User: Which surface does this 92-residue minibinder cover on its target, a cupin type-2 domain-containing protein from Acetobacteraceae?

Target: MTIFNLPKEAADLSLIDIGKKTETVSTNGLKMLFPFGTHDVGLLRFKGSTPWEEHPNDEFLLVVEGETSLTLRTEQGEVSSTARKGDVLVVPGKTWHRQDAPVSVTLMFITNHEGNRHHAAS

Starting binder: DDDDDGLPYIEIEYFPDGLELKVRVYDSDDNLLAVYVFEFDRDANPLEVRLRDAEGERIASPSDFIFVKSGDKVLIIIYFGDDVFMIWMRVR

Backbone model:
Amino acid sequence: MTIFNLPKEAADLSLIDIGKKTETVSTNGLKMLFPFGTHDVGLLRFKGSTPWEEHPNDEFLLVVEGETSLTLRTEQGEVSSTARKGDVLVVPGKTWHRQDAPVSVTLMFITNHEGNRHHAAS
Amino acid sequence: DDDDDGLPYIEIEYFPDGLELKVRVYDSDDNLLAVYVFEFDRDANPLEVRLRDAEGERIASPSDFIFVKSGDKVLIIIYFGDDVFMIWMRVR
């Protein structure tokens, strides 16, 4: 049995600046913790706007630090909401979504390790 | 259904040895725009990135990208013109 402390595990994460096109290798912005069924559990720290993603199954997110705005694409249009430190949420499977973190966010994610789809973000 | 948003999209091919990733970029009309091939060593360090246009001609300067790794798991952020893609893979 391994016990993880999320603040401790997140403390040394580097910030991935998605808008910055100057580096080809980034160190330590991602930390994989353990597998969970068909999902990977890990930590990610970033700022900026992510491209659209879609997972075959539900994705769990927990905001360890900072905040991020999630936008989901639904039949009725795009729905956005902001998650802050301590918030948890589920992105339903087969739902296109993206994030905007204008300052920064550190997330714990539980996400499919396979079958994901990607679109550009402009 | 990807064509509904008018954005470019990607298709990912993982090679059986787990050390290569091929990414095909398409426009919203399903025209191939580019092909990236990423190569890694056994420790998930990037070795080479090759970029070719739709005709297979080698592009002199690949698009910017960022590699982020943790063990054998890699996140690749690809900057293609004004578009951004994020890809997850496991190097085996």

Model: It covers target strand residues including L30, M32 and F109, the loop from I16 to S26, and the tail from H118 to S122. All structures and binding outcomes here are computed predictions, not assay measurements.

User: With the start as the parent sequence, is the F85V variant predicted to be the better binder?

Model: No, it is predicted to be worse. F85, on binder strand 8, rests against target H119 and A120. Valine may be too short to replace the ring, but the variant has no reliable pose to show this.

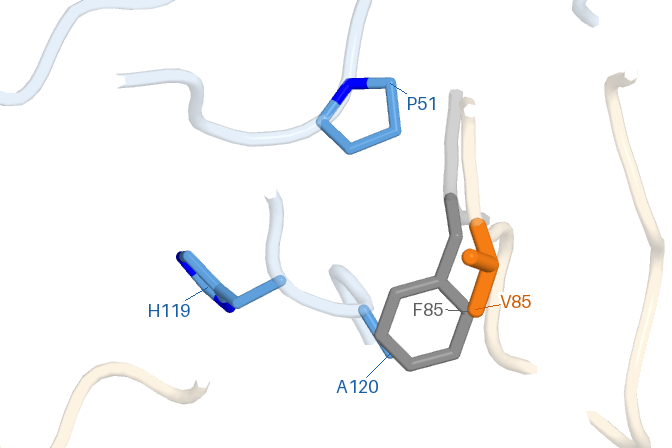
F85V near target P51, H119 and A120, with the old side chain gray, the new one orange and target residues blue. Throughout, dashed lines are the polar contacts of just the one model drawn; the text goes by what most predictions agree on, which may be fewer bonds.

User: Would S70Y with M86T likely compromise the binder's hold?

Model: Yes, it is predicted to be far weaker. In the parent sequence, S70 on strand 6 fits against target L30, K31 and M32 and hydrogen-bonds to the M32 backbone, while M86 on strand 8 meets target I18, T50 and P51. The variant cannot be placed with confidence, so crowding by tyrosine and lost packing with threonine are only possibilities.

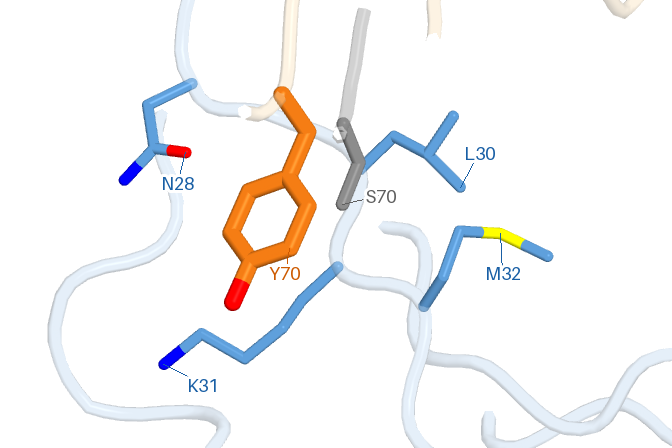
S70Y near target N28, L30, K31 and M32.

User: True or false: I66L with M86L strengthens binding.

Model: False; predicted binding is essentially unchanged. Binder position 66, on strand 6, goes from grazing the target loop to resting on its T24. L86 loses target T50 but keeps I18, P51 and the backbone hydrogen bond to H118, so leucine seems a fair hydrophobic stand-in. Neither substitution is kept.

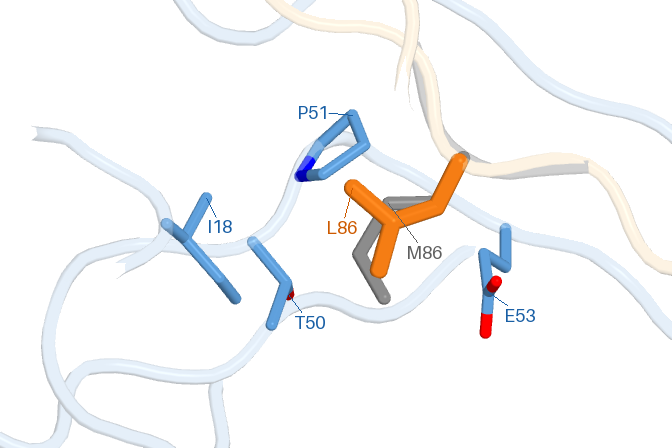
M86L near target I18, T50, P51 and E53.

User: Tell me whether V68A affects binding.

Model: It seems to: predicted binding improves greatly, and this becomes the parent sequence. On strand 6, valine presses against target I16, G29 and L30, whereas alanine only brushes I16, T27 and L30. New backbone hydrogen bonds join binder F67 to target T27 and binder I10 to target H118, suggesting that the smaller side chain lets the backbones settle together.

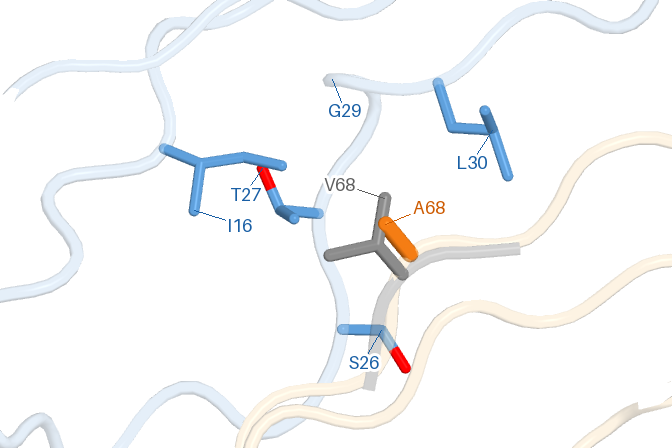
V68A near target I16, S26, T27, G29 and L30.

User: Is the variant with D82A and F85R predicted to bind better?

Model: No, far worse. Binder loop position 82 gives up only a faint contact with target A121, but R85 abandons target H119 and A120 and just grazes P51. Together with F85V, this suggests that the phenyl ring matters, though the two substitutions are not separated.

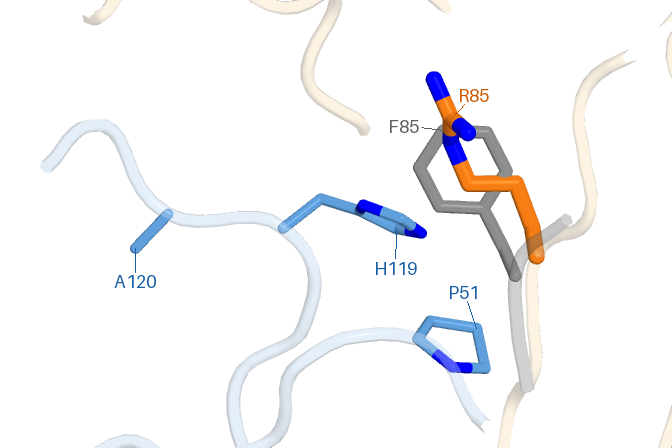
F85R near target P51, H119 and A120.

User: Would I66M with F67W likely loosen the hold?

Model: Yes, the modelled hold weakens. Binder position 66 shifts from target T22 to I16. W67 keeps the backbone bonds to target V25 and T27, but its packing moves from V25 to S26. Either rearrangement could fit this loop less well.

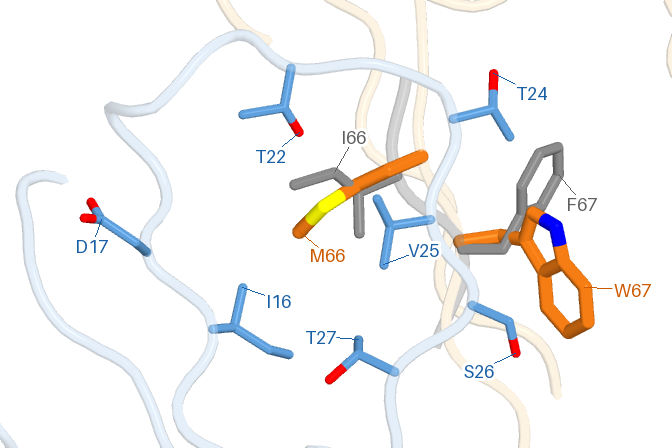
F67W and I66M near target I16, T22, V25, S26 and T27.

User: True or false: G81Y strengthens binding.

Model: False; the prediction is about the same, and glycine stays. Either residue in this binder loop only skims target K21, so the added ring apparently finds little to hold.

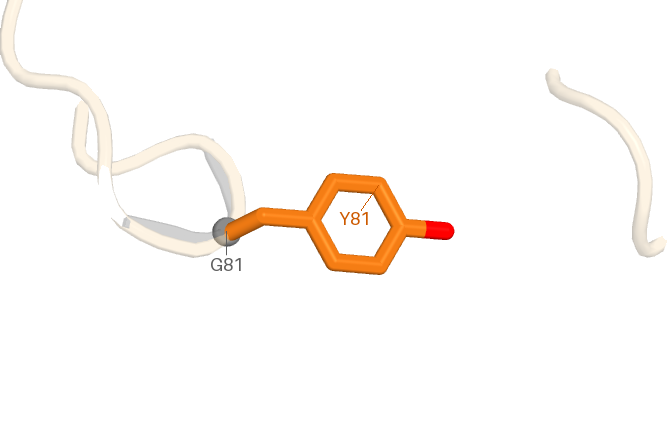
G81Y, with no target residue close enough to be drawn.

User: Tell me whether L7I with A68L affects binding.

Model: It seems to: predicted binding weakens sharply. Binder loop residue 7 moves from target S122 to A120. L68 presses on target I16, V25 and L30, where alanine makes only light contacts, and binder D5 loses its salt bridge to target R73. This fits a preference for a small residue at 68, although L7I may contribute.

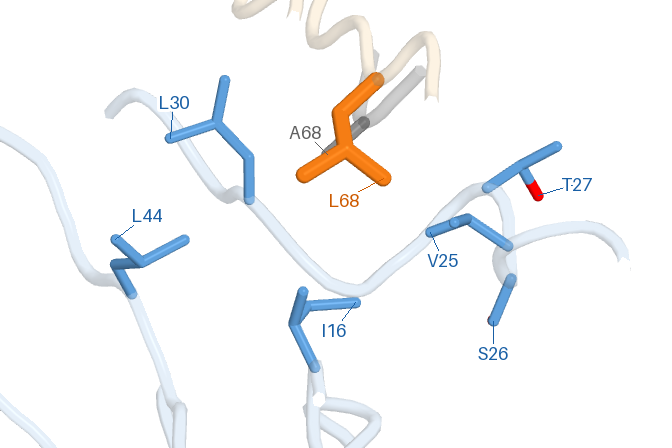
A68L near target I16, V25, S26, T27, L30 and L44.

User: Is the variant with F67I and G81E predicted to be the better binder?

Model: No, it is predicted to be worse. I67 retains the backbone bonds to target V25 and T27 but loses the packing against V25. E81, like glycine, hardly reaches target K21. Both replacements of F67 give up V25 packing, a plausible cost, but neither is tested alone.

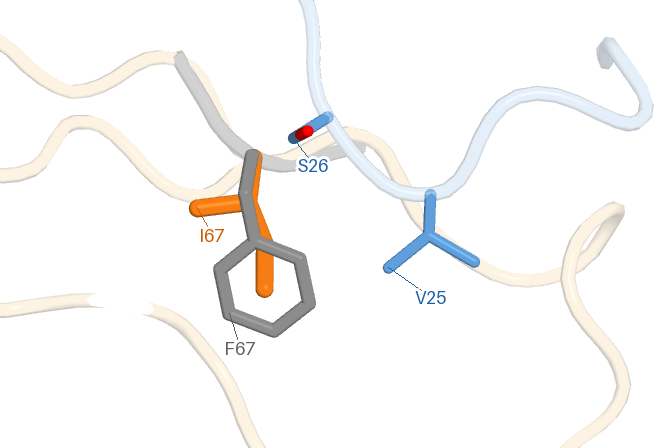
F67I near target V25 and S26.

User: Would Y9Q likely compromise the hold?

Model: Yes, a weaker hold is expected. Both residues lie against target H119 from binder strand 1, so the local contacts don't explain it. Elsewhere, binder D3 loses its bonds to target W96 and R117, which may contribute.

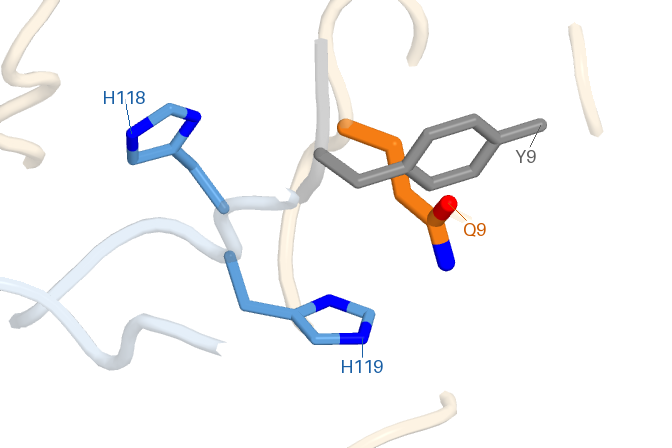
Y9Q near target H118 and H119.

User: True or false: D3F with I87V strengthens binding.

Model: True, predicted binding improves, and both substitutions join the parent sequence. In the binder's N-terminal loop, D3 hydrogen-bonds to target W96 and forms a salt bridge with R117, but sits near the like charge of E54. F3 instead nestles among target W52, R73, W96 and H119, a patch that plausibly suits an aromatic ring. Binder position 87, on strand 8, touches target H118 either way, and its share of the gain is unknown.

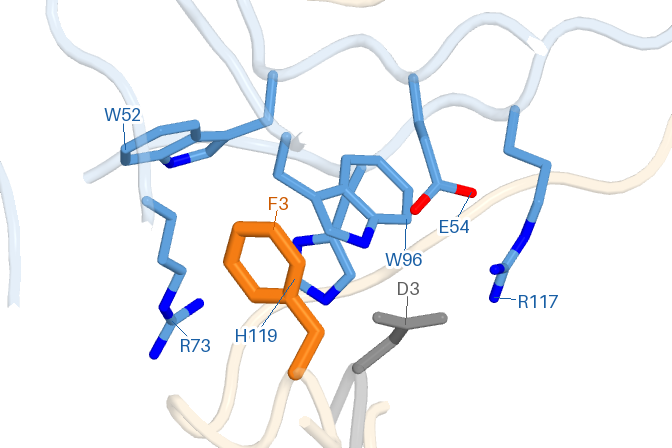
D3F near target W52, E54, R73, W96, R117 and H119.

User: Tell me whether D1S with P62L affects binding.

Model: It seems to: computed binding improves, and both are carried forward. Neither original loop residue has a stable target contact. S1 now brushes target H119, L62 lies against target V25, and binder F67 also gains packing on V25. A small hydrophobic cluster may be responsible, though removing the N-terminal aspartate could also help.

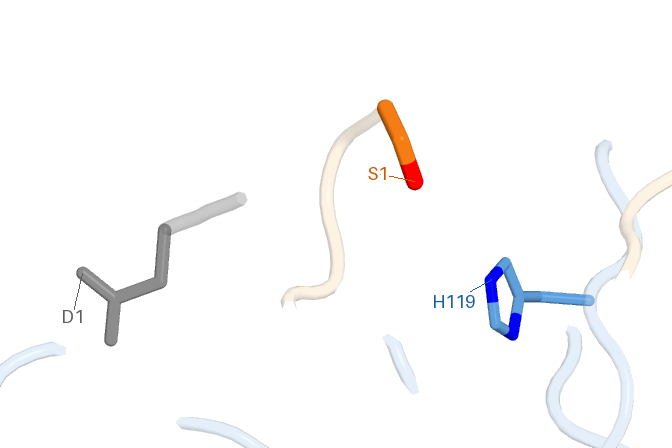
D1S near target H119, with the old binder laid onto the new pose.

User: Is the variant with L7I and I66D predicted to bind better?

Model: No, worse. Binder L7 spans target A120, A121 and S122, while isoleucine keeps only A120. D66 trades light loop contacts for a hydrogen bond to target T22. Reduced tail coverage or the cost of partly burying a charge could outweigh that bond.

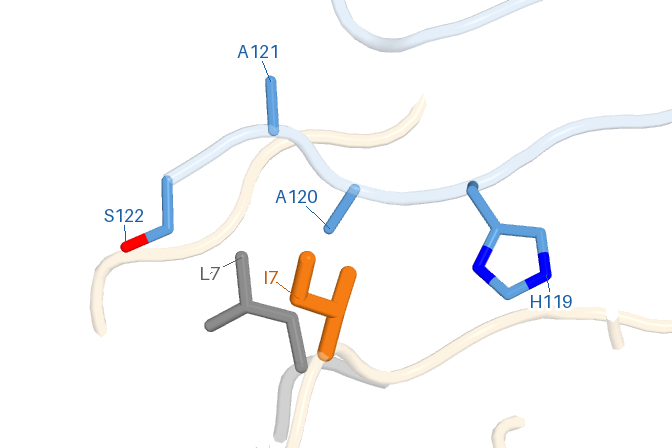
L7I near target H119, A120, A121 and S122.

User: Would F3V with I10F likely compromise the hold?

Model: Yes, the predicted loss is large. V3 keeps target R73 and W96 but no longer reaches W52 or H119. On strand 1, F10 still touches target H118 but lacks isoleucine's backbone bond to it. Both a poorly filled aromatic patch and disturbed backbone pairing may matter.

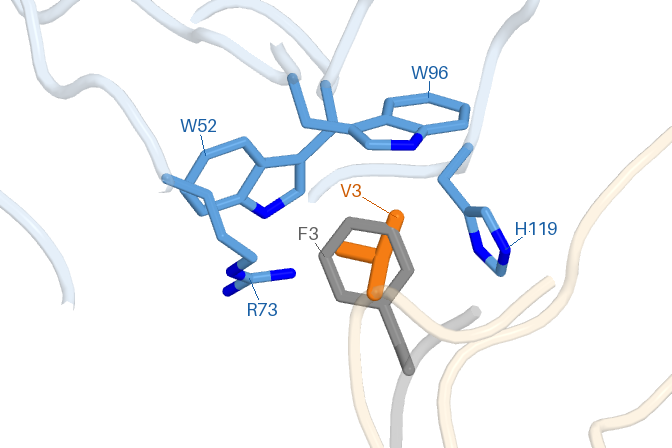
F3V near target W52, R73, W96 and H119.

User: True or false: Y79W strengthens binding.

Model: False; modelled binding gets weaker. On strand 7, tryptophan keeps tyrosine's hydrogen bond to the target I18 backbone and its K21 contact, and adds packing against I18 and K20. Those gains don't explain the result, but binder V87 loses target H118, so the larger ring may shift the overall fit.

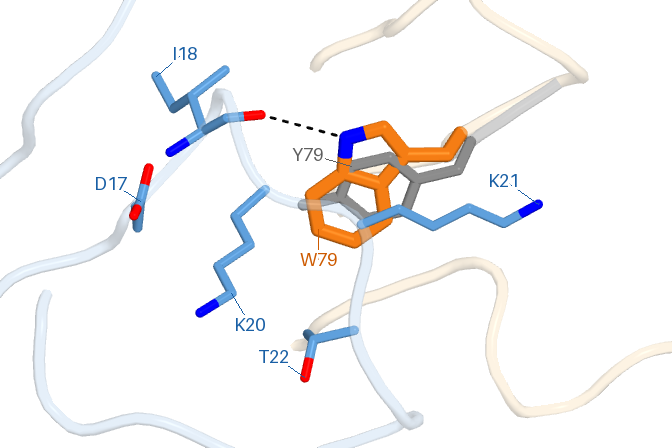
Y79W near target D17, I18, K20, K21 and T22.

User: Tell me whether V35T with K69V affects binding.

Model: It doesn't appear to in the predictions, so the parent sequence stands. Position 35, on binder strand 3, has no lasting target contact with either side chain, and position 69, on strand 6, only grazes target T27 and L30 before and after.

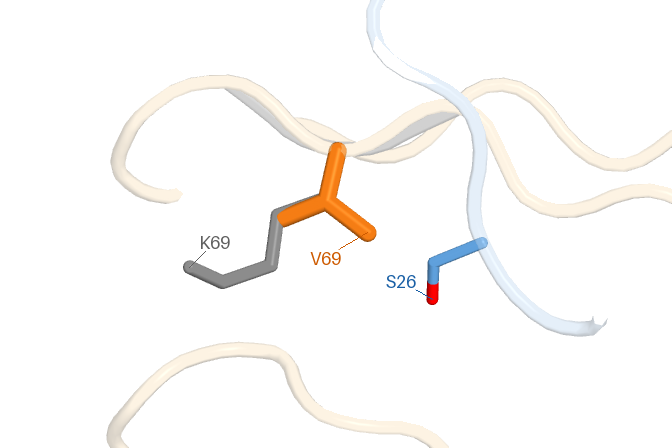
K69V near target S26.

User: Is the I77Y variant predicted to be the better binder?

Model: No, it is predicted to be worse. On strand 7, isoleucine lightly touches target I16 and I18, while tyrosine presses on both. Binder M86 meanwhile loses target I18 and T50, suggesting that the added bulk displaces existing packing.

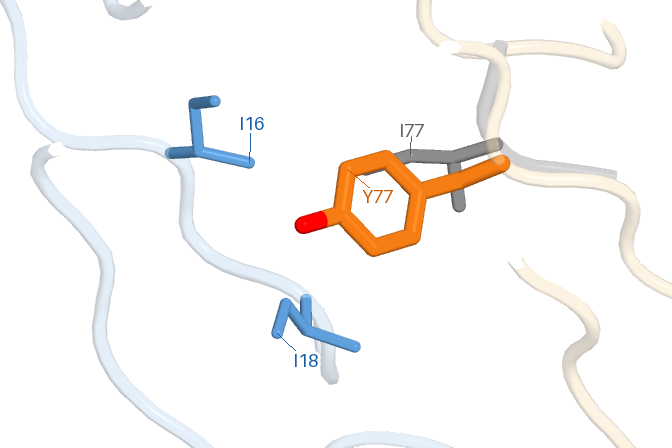
I77Y near target I16 and I18.

User: Which design comes out best overall?

Model: The one carrying D1S, D3F, P62L, V68A and I87V. It is predicted to bind far better than the start, with a confidently modelled interface.

Its sequence is: SDFDDGLPYIEIEYFPDGLELKVRVYDSDDNLLAVYVFEFDRDANPLEVRLRDAEGERIASLSDFIFAKSGDKVLIIIYFGDDVFMVWMRVR

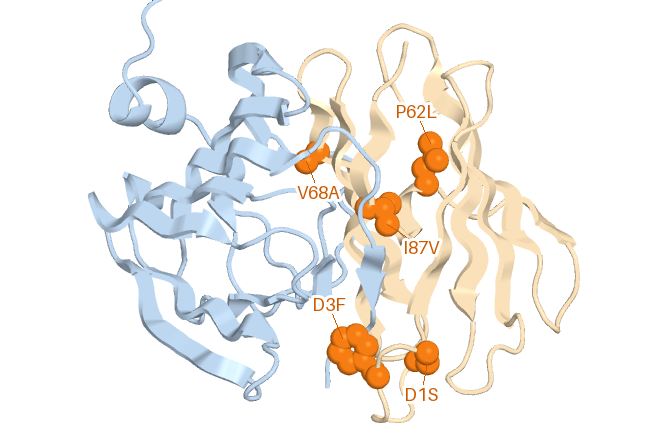
The whole final complex, with the target pale blue, the binder pale orange and side chains that differ from the start as orange spheres.

User: What does this target want from a binder?

Model: The predictions favor backbone pairing at two places: binder F67 with target V25 and T27, and binder P8 and I10 with target A120 and H118. A small alanine at binder position 68 is the clearest single gain. They also favor keeping binder Y9 and F85 against the target tail, and Y79 at the target loop.

Paired substitutions give less certain support to phenylalanine at binder position 3 for the patch around target W52 and W96, leucine at 7 along the tail, and leucine at 62 and phenylalanine at 67 beside target V25. A small S70 and a methionine or leucine at 86 also seem to suit the binder. Its W88, against target L30 and F109, and its K73, paired with target D40, are untested.

The predictions argue against extra bulk at binder positions 77 and 79, and probably 68 and 70, and against removing the rings at 9 and 85, and probably 3 and 67. A larger side chain can touch more of this target and still lower predicted binding.